The target was a GNAT family N-acetyltransferase from Zooshikella, possibly a single domain of the protein, and the binder was a nanobody.

Target sequence: MCIRKIIESDWDSIEQIQAQSYYEVEPEDISVLKSKWVVSPCTCKVFEYDGCVLGYLLAHPWAKKAPPKLHEKITVSEKVCSRLYLHDLAVDQHSRGNGVAHRLVEDLLETALAANVQEIMLVSVQLTTPFWSRYGFKKDNNVAICQSYGPSGCLMRKEM

Starting nanobody, numbered sequentially along the chain: QVQLVESGGRLVQTGGSLRLSCAASGDTFSIDIMGWFRQAPGKEREFVAAIDWNDGYTYYADSVAGRFTISRDNAKNTVALQMNSLKPEDTAIYYCAASRLRSNRGGATYWGQGTQVTVSS

Co-folded model of the target and the binder:
């Protein structure tokens, strides 16, 4: 079992994993998710076990203080930015209990540290903010977030 | 398609104890975190406690830390909130909540209908 960079053949599995959840907002078109990977392949990973993708994490550089809108592609690299936006973290429903989400987050933090990233930001829902607080993310109530994240979105930041 | 049913709310005296329970049914194998929020009259809903379904790690709001204990029964997809040393300010409607994802997708949070806890002086 390993965490590795995403390859093209993973995208069927990533699409299936995204589709497993019920959202206040619709699942994003796969081309939107792929745009994050194309821009920043080193910060987009899968967790693989025995030939199966069990989870994925998508993160990319992002210079703006407000999170990107959901359902929008990114087409230009923000490669000079010292901040990452953690766009998506999802685990296959049959892999719950294997620590996949925690392992993917730990891998991102190691990658970010090695790349001298100064900050990671994400939008969490109210119930899952404790999960992120465990990793040192703190709520930021001073920046409005787009309605595309639904009514329960909460911006969080971690300084590296 | 997750239904949450709370039980156990009632009137108790200051200093007393109460145990709330929440049973999840439906498509429950995808729940990643469960927990409790509360809403007092005239106040916004606030976080109380949560438990990570993956490793059992528990989280508490500062106002309840040391007095409340959240626990889970994985076999029955239930959580319980043991509330000790209750204070009048703990008076609220307590809501069970469950979420499927830990990422930026807000749509998979499910809420119960709530159970009233009243703490008399």
């Amino acid at each position: 079992m390993c965490i590795r960079k995403i390859i093209e053949s993973d995208w069927d599995s990533i699409e299936q994993i995204q589709a497993q959840s019920y959202y206040e907002v619709e699942p994003e078109d796969i081309s939107v998710l792929k745009s994050k990977w194309v821009v920043s392949p080193c910060t987009c990973k899968v967790f693989e076990y025995d030939g199966c993708v069990l989870g994925y994490l998508l993160a990319h550089p992002w210079a703006k203080k407000a999170p990107p809108k959901l359902h929008e592609k990114i087409t230009v690299s923000e490669k000079v930015c010292s901040r990452l936006y953690l766009h998506d973290l999802a685990v296959d429903q049959h892999s719950r209990g294997n620590g996949v989400a925690h392992r993917l987050v730990e891998d991102l933090l190691e990658t970010a540290l090695a790349a001298n990233v100064q900050e990671i930001m994400l939008v969490s829902v109210q119930l899952t903010t404790p999960f992120w607080s465990r990793y040192g993310f703190k709520k930021d109530n001073n920046v409005a977030i787009c309605q595309s994240y639904g009514p329960s979105g909460c911006l969080m930041r971690k300084e590296m | 398609q997750v239904q949450l049913v709370e039980s156990g709310g009632r009137l108790v005296q200051t200093g007393g104890s109460l145990r709330l329970s929440c049973a999840a049914s439906g498509d429950t194998f995808s729940i990643d975190i469960m927990g409790w929020f509360r809403q007092a009259p005239g106040k916004e809903r606030e976080f109380v406690a949560a438990i990570d379904w993956n490793d059992g790690y528990t989280y508490y709001a500062d106002s309840v830390a040391g007095r409340f204990t959240i626990s889970r029964d994985n076999a029955k997809n239930t959580v319980a909130l043991q509330m000790n040393s209750l204070k009048p300010e703990d008076t609220a409607i307590y809501y069970c909540a469950a979420s499927r994802l830990r990422s930026n997708r807000g749509g998979a949070t499910y809420w119960g209908q709530g159970t009233q806890v009243t703490v008399s002086s």

The site on the target spanned strands around Asp88 and Val123, helical residues from Gln126 to Arg134, and loops around Tyr22 and Arg96. All structures and outcomes described here were computed, and none was measured experimentally.

## Variant 1

The first variant combined A50Y, Y57Q and R100V. In CDR2, Ala50 had grazed target Leu127 and Pro130, and Tyr57 had rested on target Arg134. Arg100 in CDR3 had hydrogen-bonded to the backbone of target Gln20. The result was a predicted loss. No reliable binding arrangement emerged, leaving the cause unresolved.

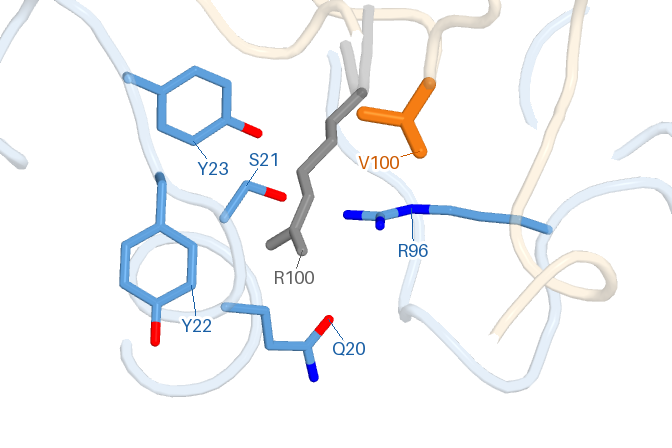
R100V near target Gln20, Ser21 and Tyr22, with the old side chain gray, the new one orange and target residues blue. Dashes in these pictures mark polar contacts in a single prediction; some don't hold up in repeat predictions, and the text doesn't count them.

## Variant 2

Next came W53L, L101Y and R105G. Trp53 had lacked a stable contact, Leu101 had brushed target Leu89, Ala90 and Thr128, and Arg105 had formed salt bridges with target Glu28 and Asp88. A predicted gain made this variant the current lead. Leu53 lay against target Arg96, Tyr101 packed among target Leu89, Val91, Ala101 and Phe131, and Gly105 formed a backbone hydrogen bond with target Val123. Better filling of a hydrophobic pocket may have outweighed the lost salt bridges, although no replacement was isolated.

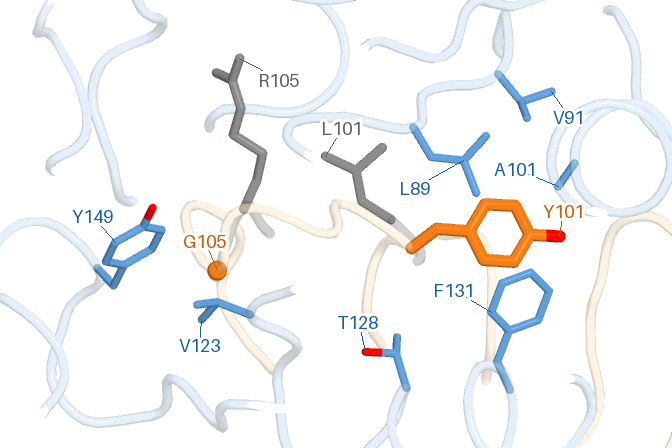
R105G and L101Y with target Leu89, Val91, Val123 and Phe131.

## Variant 3

I31T altered a CDR1 residue whose backbone had hydrogen-bonded to target Arg96. It produced a large predicted gain and was carried forward. Thr31 kept that bond, so its own contacts did not explain the improvement. Elsewhere, binder Arg102 gained a salt bridge with target Glu28, and binder Ser103 engaged target Val123 and Tyr149, suggesting an indirect effect on how CDR3 sat.

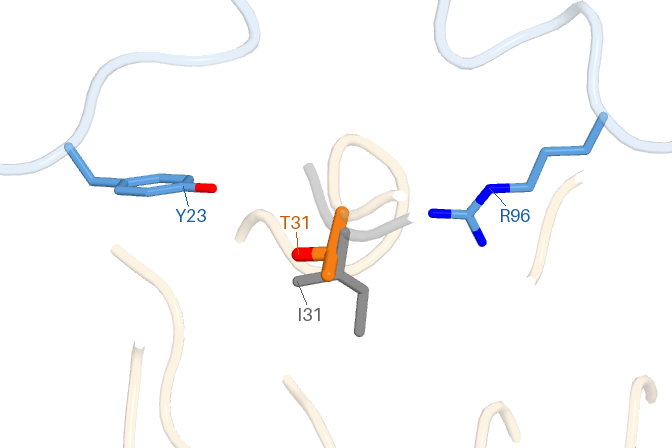
I31T beside target Tyr23 and Arg96.

## Variant 4

L53M, N54D and S99T were made together. Leu53 had contacted target Arg96, Asn54 had shared a backbone hydrogen bond with target Gly97, and Ser99 had touched target Leu127. The combination gave a predicted loss. Asp54 added hydrogen bonds along the target backbone from Gly97 to Ala101, and Thr99 still touched Leu127, but Met53 only skimmed Arg96. Binder Tyr101 also lost contacts with target Thr128 and Trp132, which may have offset the new bonds.

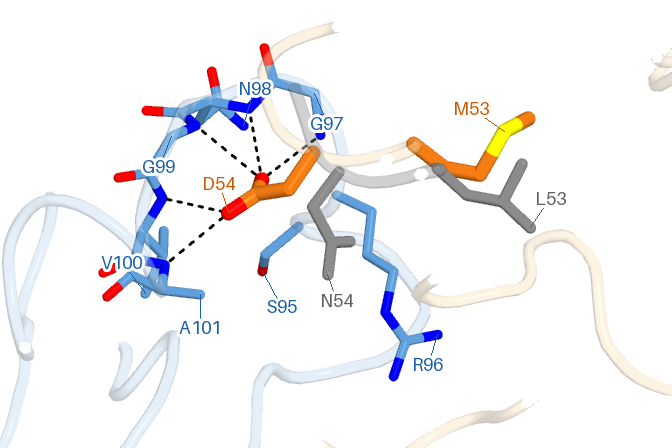
N54D and L53M along the target segment from Ser95 to Ala101.

## Variant 5

This variant carried A50P, N54Y and S99W. Ala50 and Ser99 had lain by target Leu127, and Asn54 had bonded to the backbone of target Gly97. A large predicted loss followed, with no dependable model of the complex. Proline may have distorted the binder's strand, or the aromatic side chains may have lacked room.

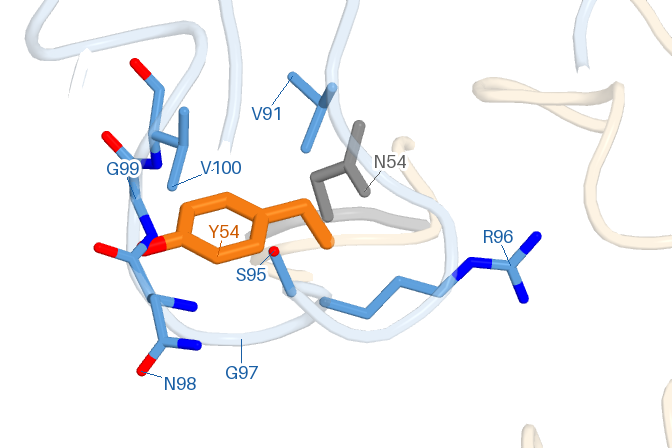
N54Y, laid onto the earlier design's pose, near target Arg96, Gly97 and Asn98.

## Variant 6

L53V, D55N and Y57H all fell in CDR2. Leu53 had packed against target Arg96, while Asp55 had formed a salt bridge with target Arg134 and Tyr57 had leaned on it. Relative to the current lead, this was a predicted loss. His57 hydrogen-bonded to Arg134, but neither Val53 nor Asn55 held a lasting contact. Shortening one side chain and neutralizing another probably loosened this edge of the interface.

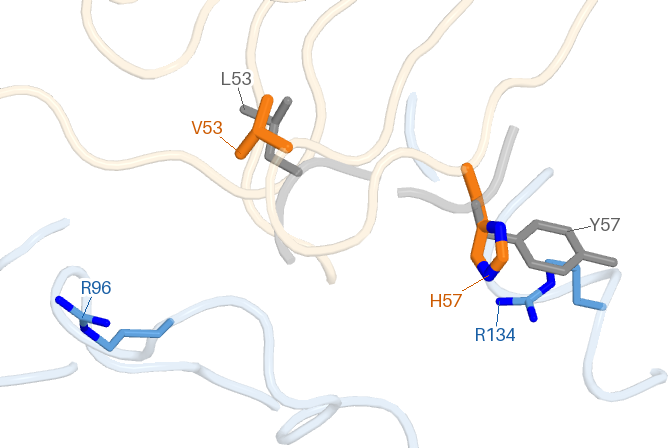
Y57H and L53V with target Arg96 and Arg134.

## Variant 7

S30Y, Y57D and R100T replaced residues that had touched target Gln20, Arg134 and Ser21, respectively. The prediction was essentially unchanged, and the current lead was kept. In a shifted pose, Tyr30 reached target Gln93 and Val91, and Thr100 retained only faint contacts. Asp57 formed a salt bridge with Arg134 while binder Asp55 lost its own, so the variant apparently traded interactions evenly.

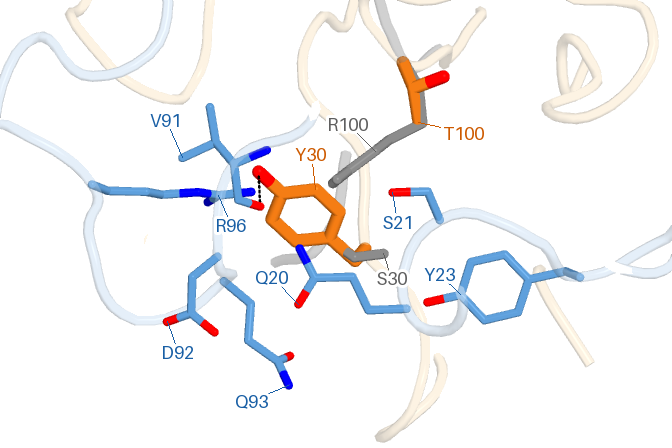
S30Y and R100T near target Gln20, Ser21, Val91 and Gln93.

## Variant 8

F29S, Y57R and R100K were introduced next. Phe29 had grazed target Gln93, Tyr57 had rested on target Arg134, and Arg100 had hydrogen-bonded to target Ser21. The predicted loss was large. The binder moved, Ser29 bonded to Gln93, and Lys100 touched Ser21 without a hydrogen bond. Arg57 placed a positive charge beside Arg134, making repulsion a plausible contributor.

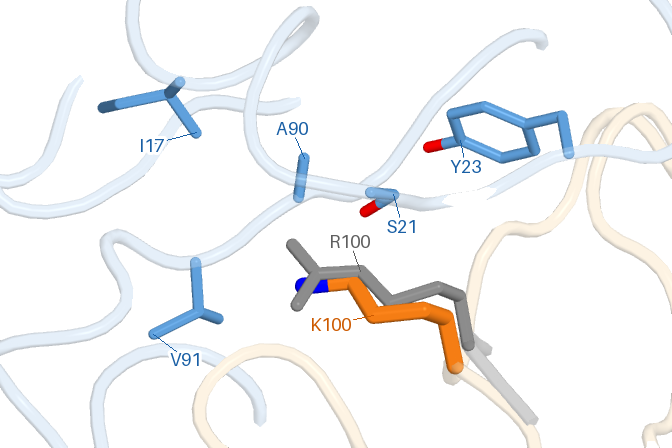
R100K near target Ser21, Tyr23 and Ala90.

## Variant 9

N104T changed a CDR3 residue that had packed against target Tyr22. It brought no clear predicted change and was not adopted. Thr104 instead contacted target Tyr85, His87 and the Val123 backbone, while neighboring binder Ser103 lost its packing on Val123. The loop appeared to have settled into a comparable alternative fit.

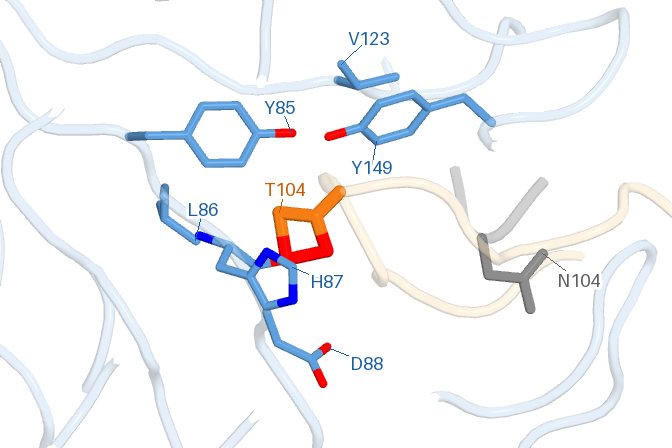
N104T with target Tyr85, His87 and Val123, the old binder laid onto the new pose.

## Variant 10

I33H replaced a CDR1 side chain nestled against target Leu127, Thr128 and Phe131. This alone caused a large predicted loss. His33 touched the same residues, but binder Tyr101 lost contacts with Thr128 and Trp132 of the target. A polar, flat ring probably suited this largely nonpolar patch less well than branched isoleucine.

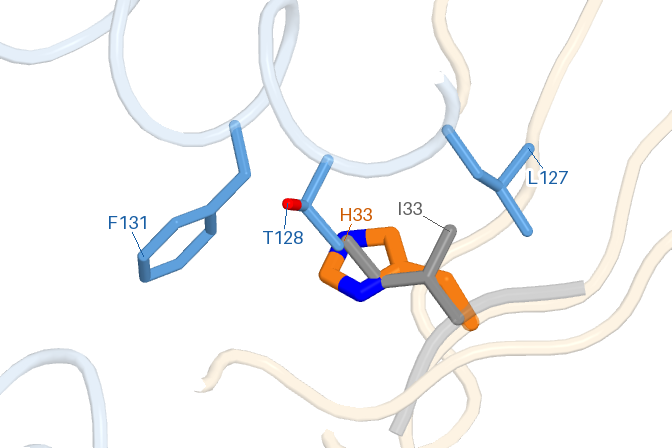
I33H against target Leu127, Thr128 and Phe131.

## Variant 11

Y57T removed the aromatic ring that had lain on target Arg134. The predicted outcome was neutral, and the current lead stood. Thr57 scarcely reached Arg134, suggesting that the ring's packing had contributed little.

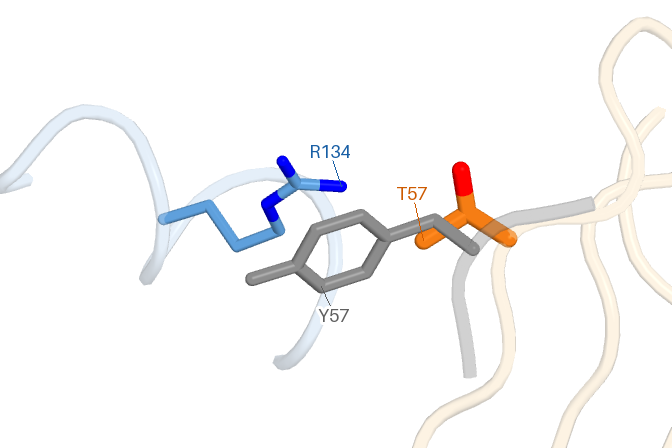
Y57T beside target Arg134.

## Variant 12

R102L replaced a CDR3 arginine that had formed salt bridges with target Glu28 and Asp88 and bonded to the backbone of target His87. The variant showed a predicted gain and became the current lead. Leu102 packed against target Asp88, Leu89, Leu122 and Trp132. Burying a nonpolar side chain there was probably worth more than the salt bridges, whose charged groups had to shed water to form them.

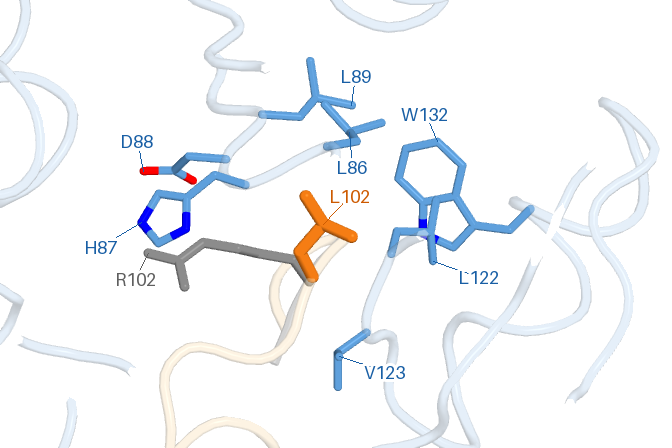
R102L among target Asp88, Leu89, Leu122 and Trp132.

## Variant 13

I33V, N54D and Y101F were combined. Ile33 had touched target Leu127, Thr128 and Phe131, and Asn54 target Val91 and Gly97. Tyr101 had packed among target Leu89, Ala101, Phe131 and Trp132. Together they yielded a predicted loss. Phe101 preserved the tyrosine's contacts and Asp54 again added bonds to the target backbone, but Val33 no longer reached Phe131. That gap, or the cost of burying aspartate, may have been responsible.

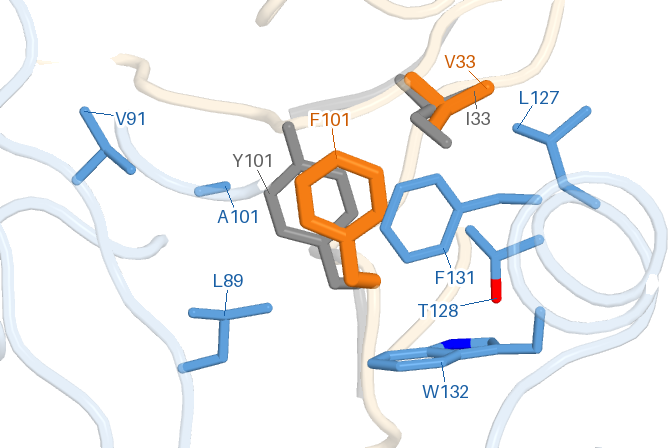
Y101F and I33V with target Leu89, Leu127, Phe131 and Trp132.

## Variant 14

N54Y, G105W and G106W introduced aromatic rings. Asn54 had contacted target Val91 and Gly97, and both CDR3 glycines had lightly touched target Val25. The outcome was a large predicted loss. Tyr54 lay along the target's Gly97 loop, and Trp105 and Trp106 met target Leu70 and Val25, respectively. Binder Tyr101, however, lost its packing on target Leu89 and Trp132, so the added bulk may have displaced CDR3.

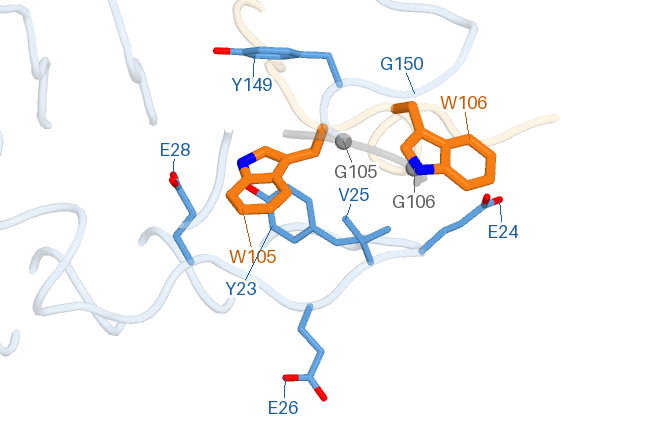
G105W and G106W near target Glu24, Val25 and Tyr149.

## Variant 15

Y101T shortened the side chain held among target Leu89, Ala101, Phe131 and Trp132. A large predicted loss resulted. The pose shifted, and Thr101 made only a hydrogen bond to the Leu89 backbone. Threonine was probably too small and polar to fill the pocket.

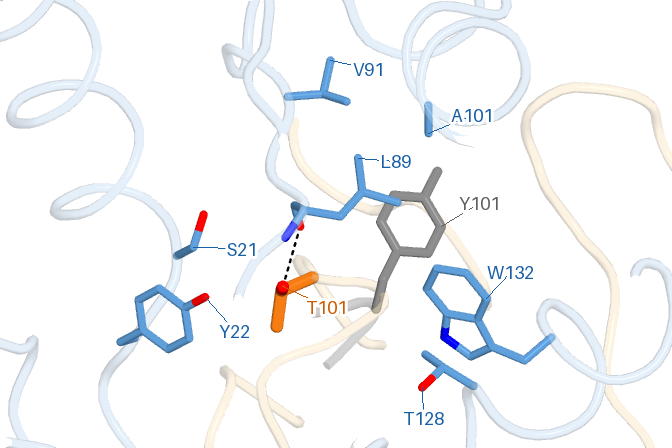
Y101T with target Leu89, Ala101 and Trp132.

## Variant 16

Y101L restored the starting residue in place of the tyrosine in that same pocket. It too gave a large predicted loss. Leu101 kept backbone hydrogen bonds to target Thr128 and Trp132 and still packed on target Phe131, but fell short of target Leu89 and Ala101. Hydrophobicity alone seemed insufficient without the reach of an aromatic ring.

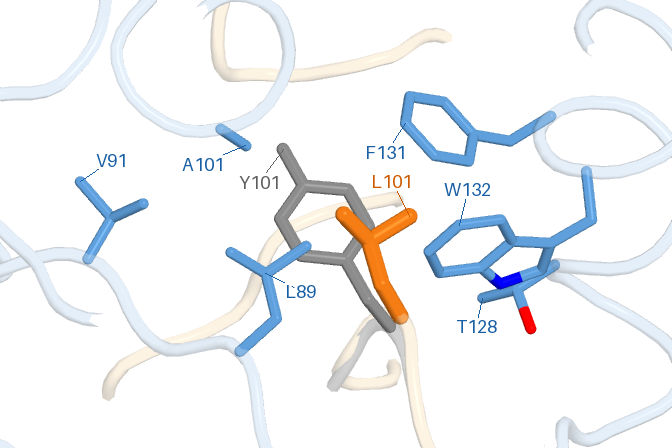
Y101L with target Leu89, Ala101, Phe131 and Trp132.

## Sequence and interface preferences

The best design was variant 12, which carried I31T, W53L, L101Y, R102L and R105G. It showed a large predicted gain over the start, with a confidently modelled interface.

Final sequence: QVQLVESGGRLVQTGGSLRLSCAASGDTFSTDIMGWFRQAPGKEREFVAAIDLNDGYTYYADSVAGRFTISRDNAKNTVALQMNSLKPEDTAIYYCAASRYLSNGGGATYWGQGTQVTVSS

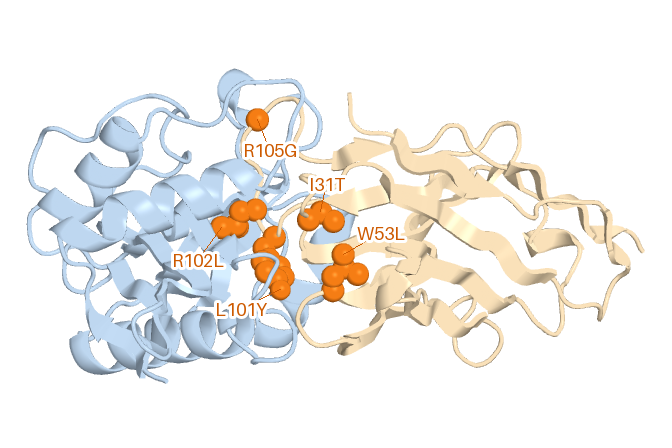
The final complex, with the target pale blue, the binder pale orange and side chains that differ from the start as orange spheres.

The predictions favored a hydrophobic core built on binder Tyr101 and Leu102, set against target Leu89, Leu122, Phe131 and Trp132, with binder Ile33 covering target Leu127 and Phe131. They also favored threonine over isoleucine at binder position 31, for reasons that remained unclear. Binder Leu53 on target Arg96, Asp55 paired with target Arg134, and glycines at 105 and 106 were supported only by combined replacements. Binder positions 57 and 104 tolerated threonine.

The predictions argued against threonine or leucine at binder position 101 and histidine at 33. Less directly, they disfavored positive charge beside target Arg134, aspartate or tyrosine at binder position 54, and bulky residues at 105 and 106. Extra polar contacts were not consistently rewarded, and close nonpolar packing in the core appeared to matter more.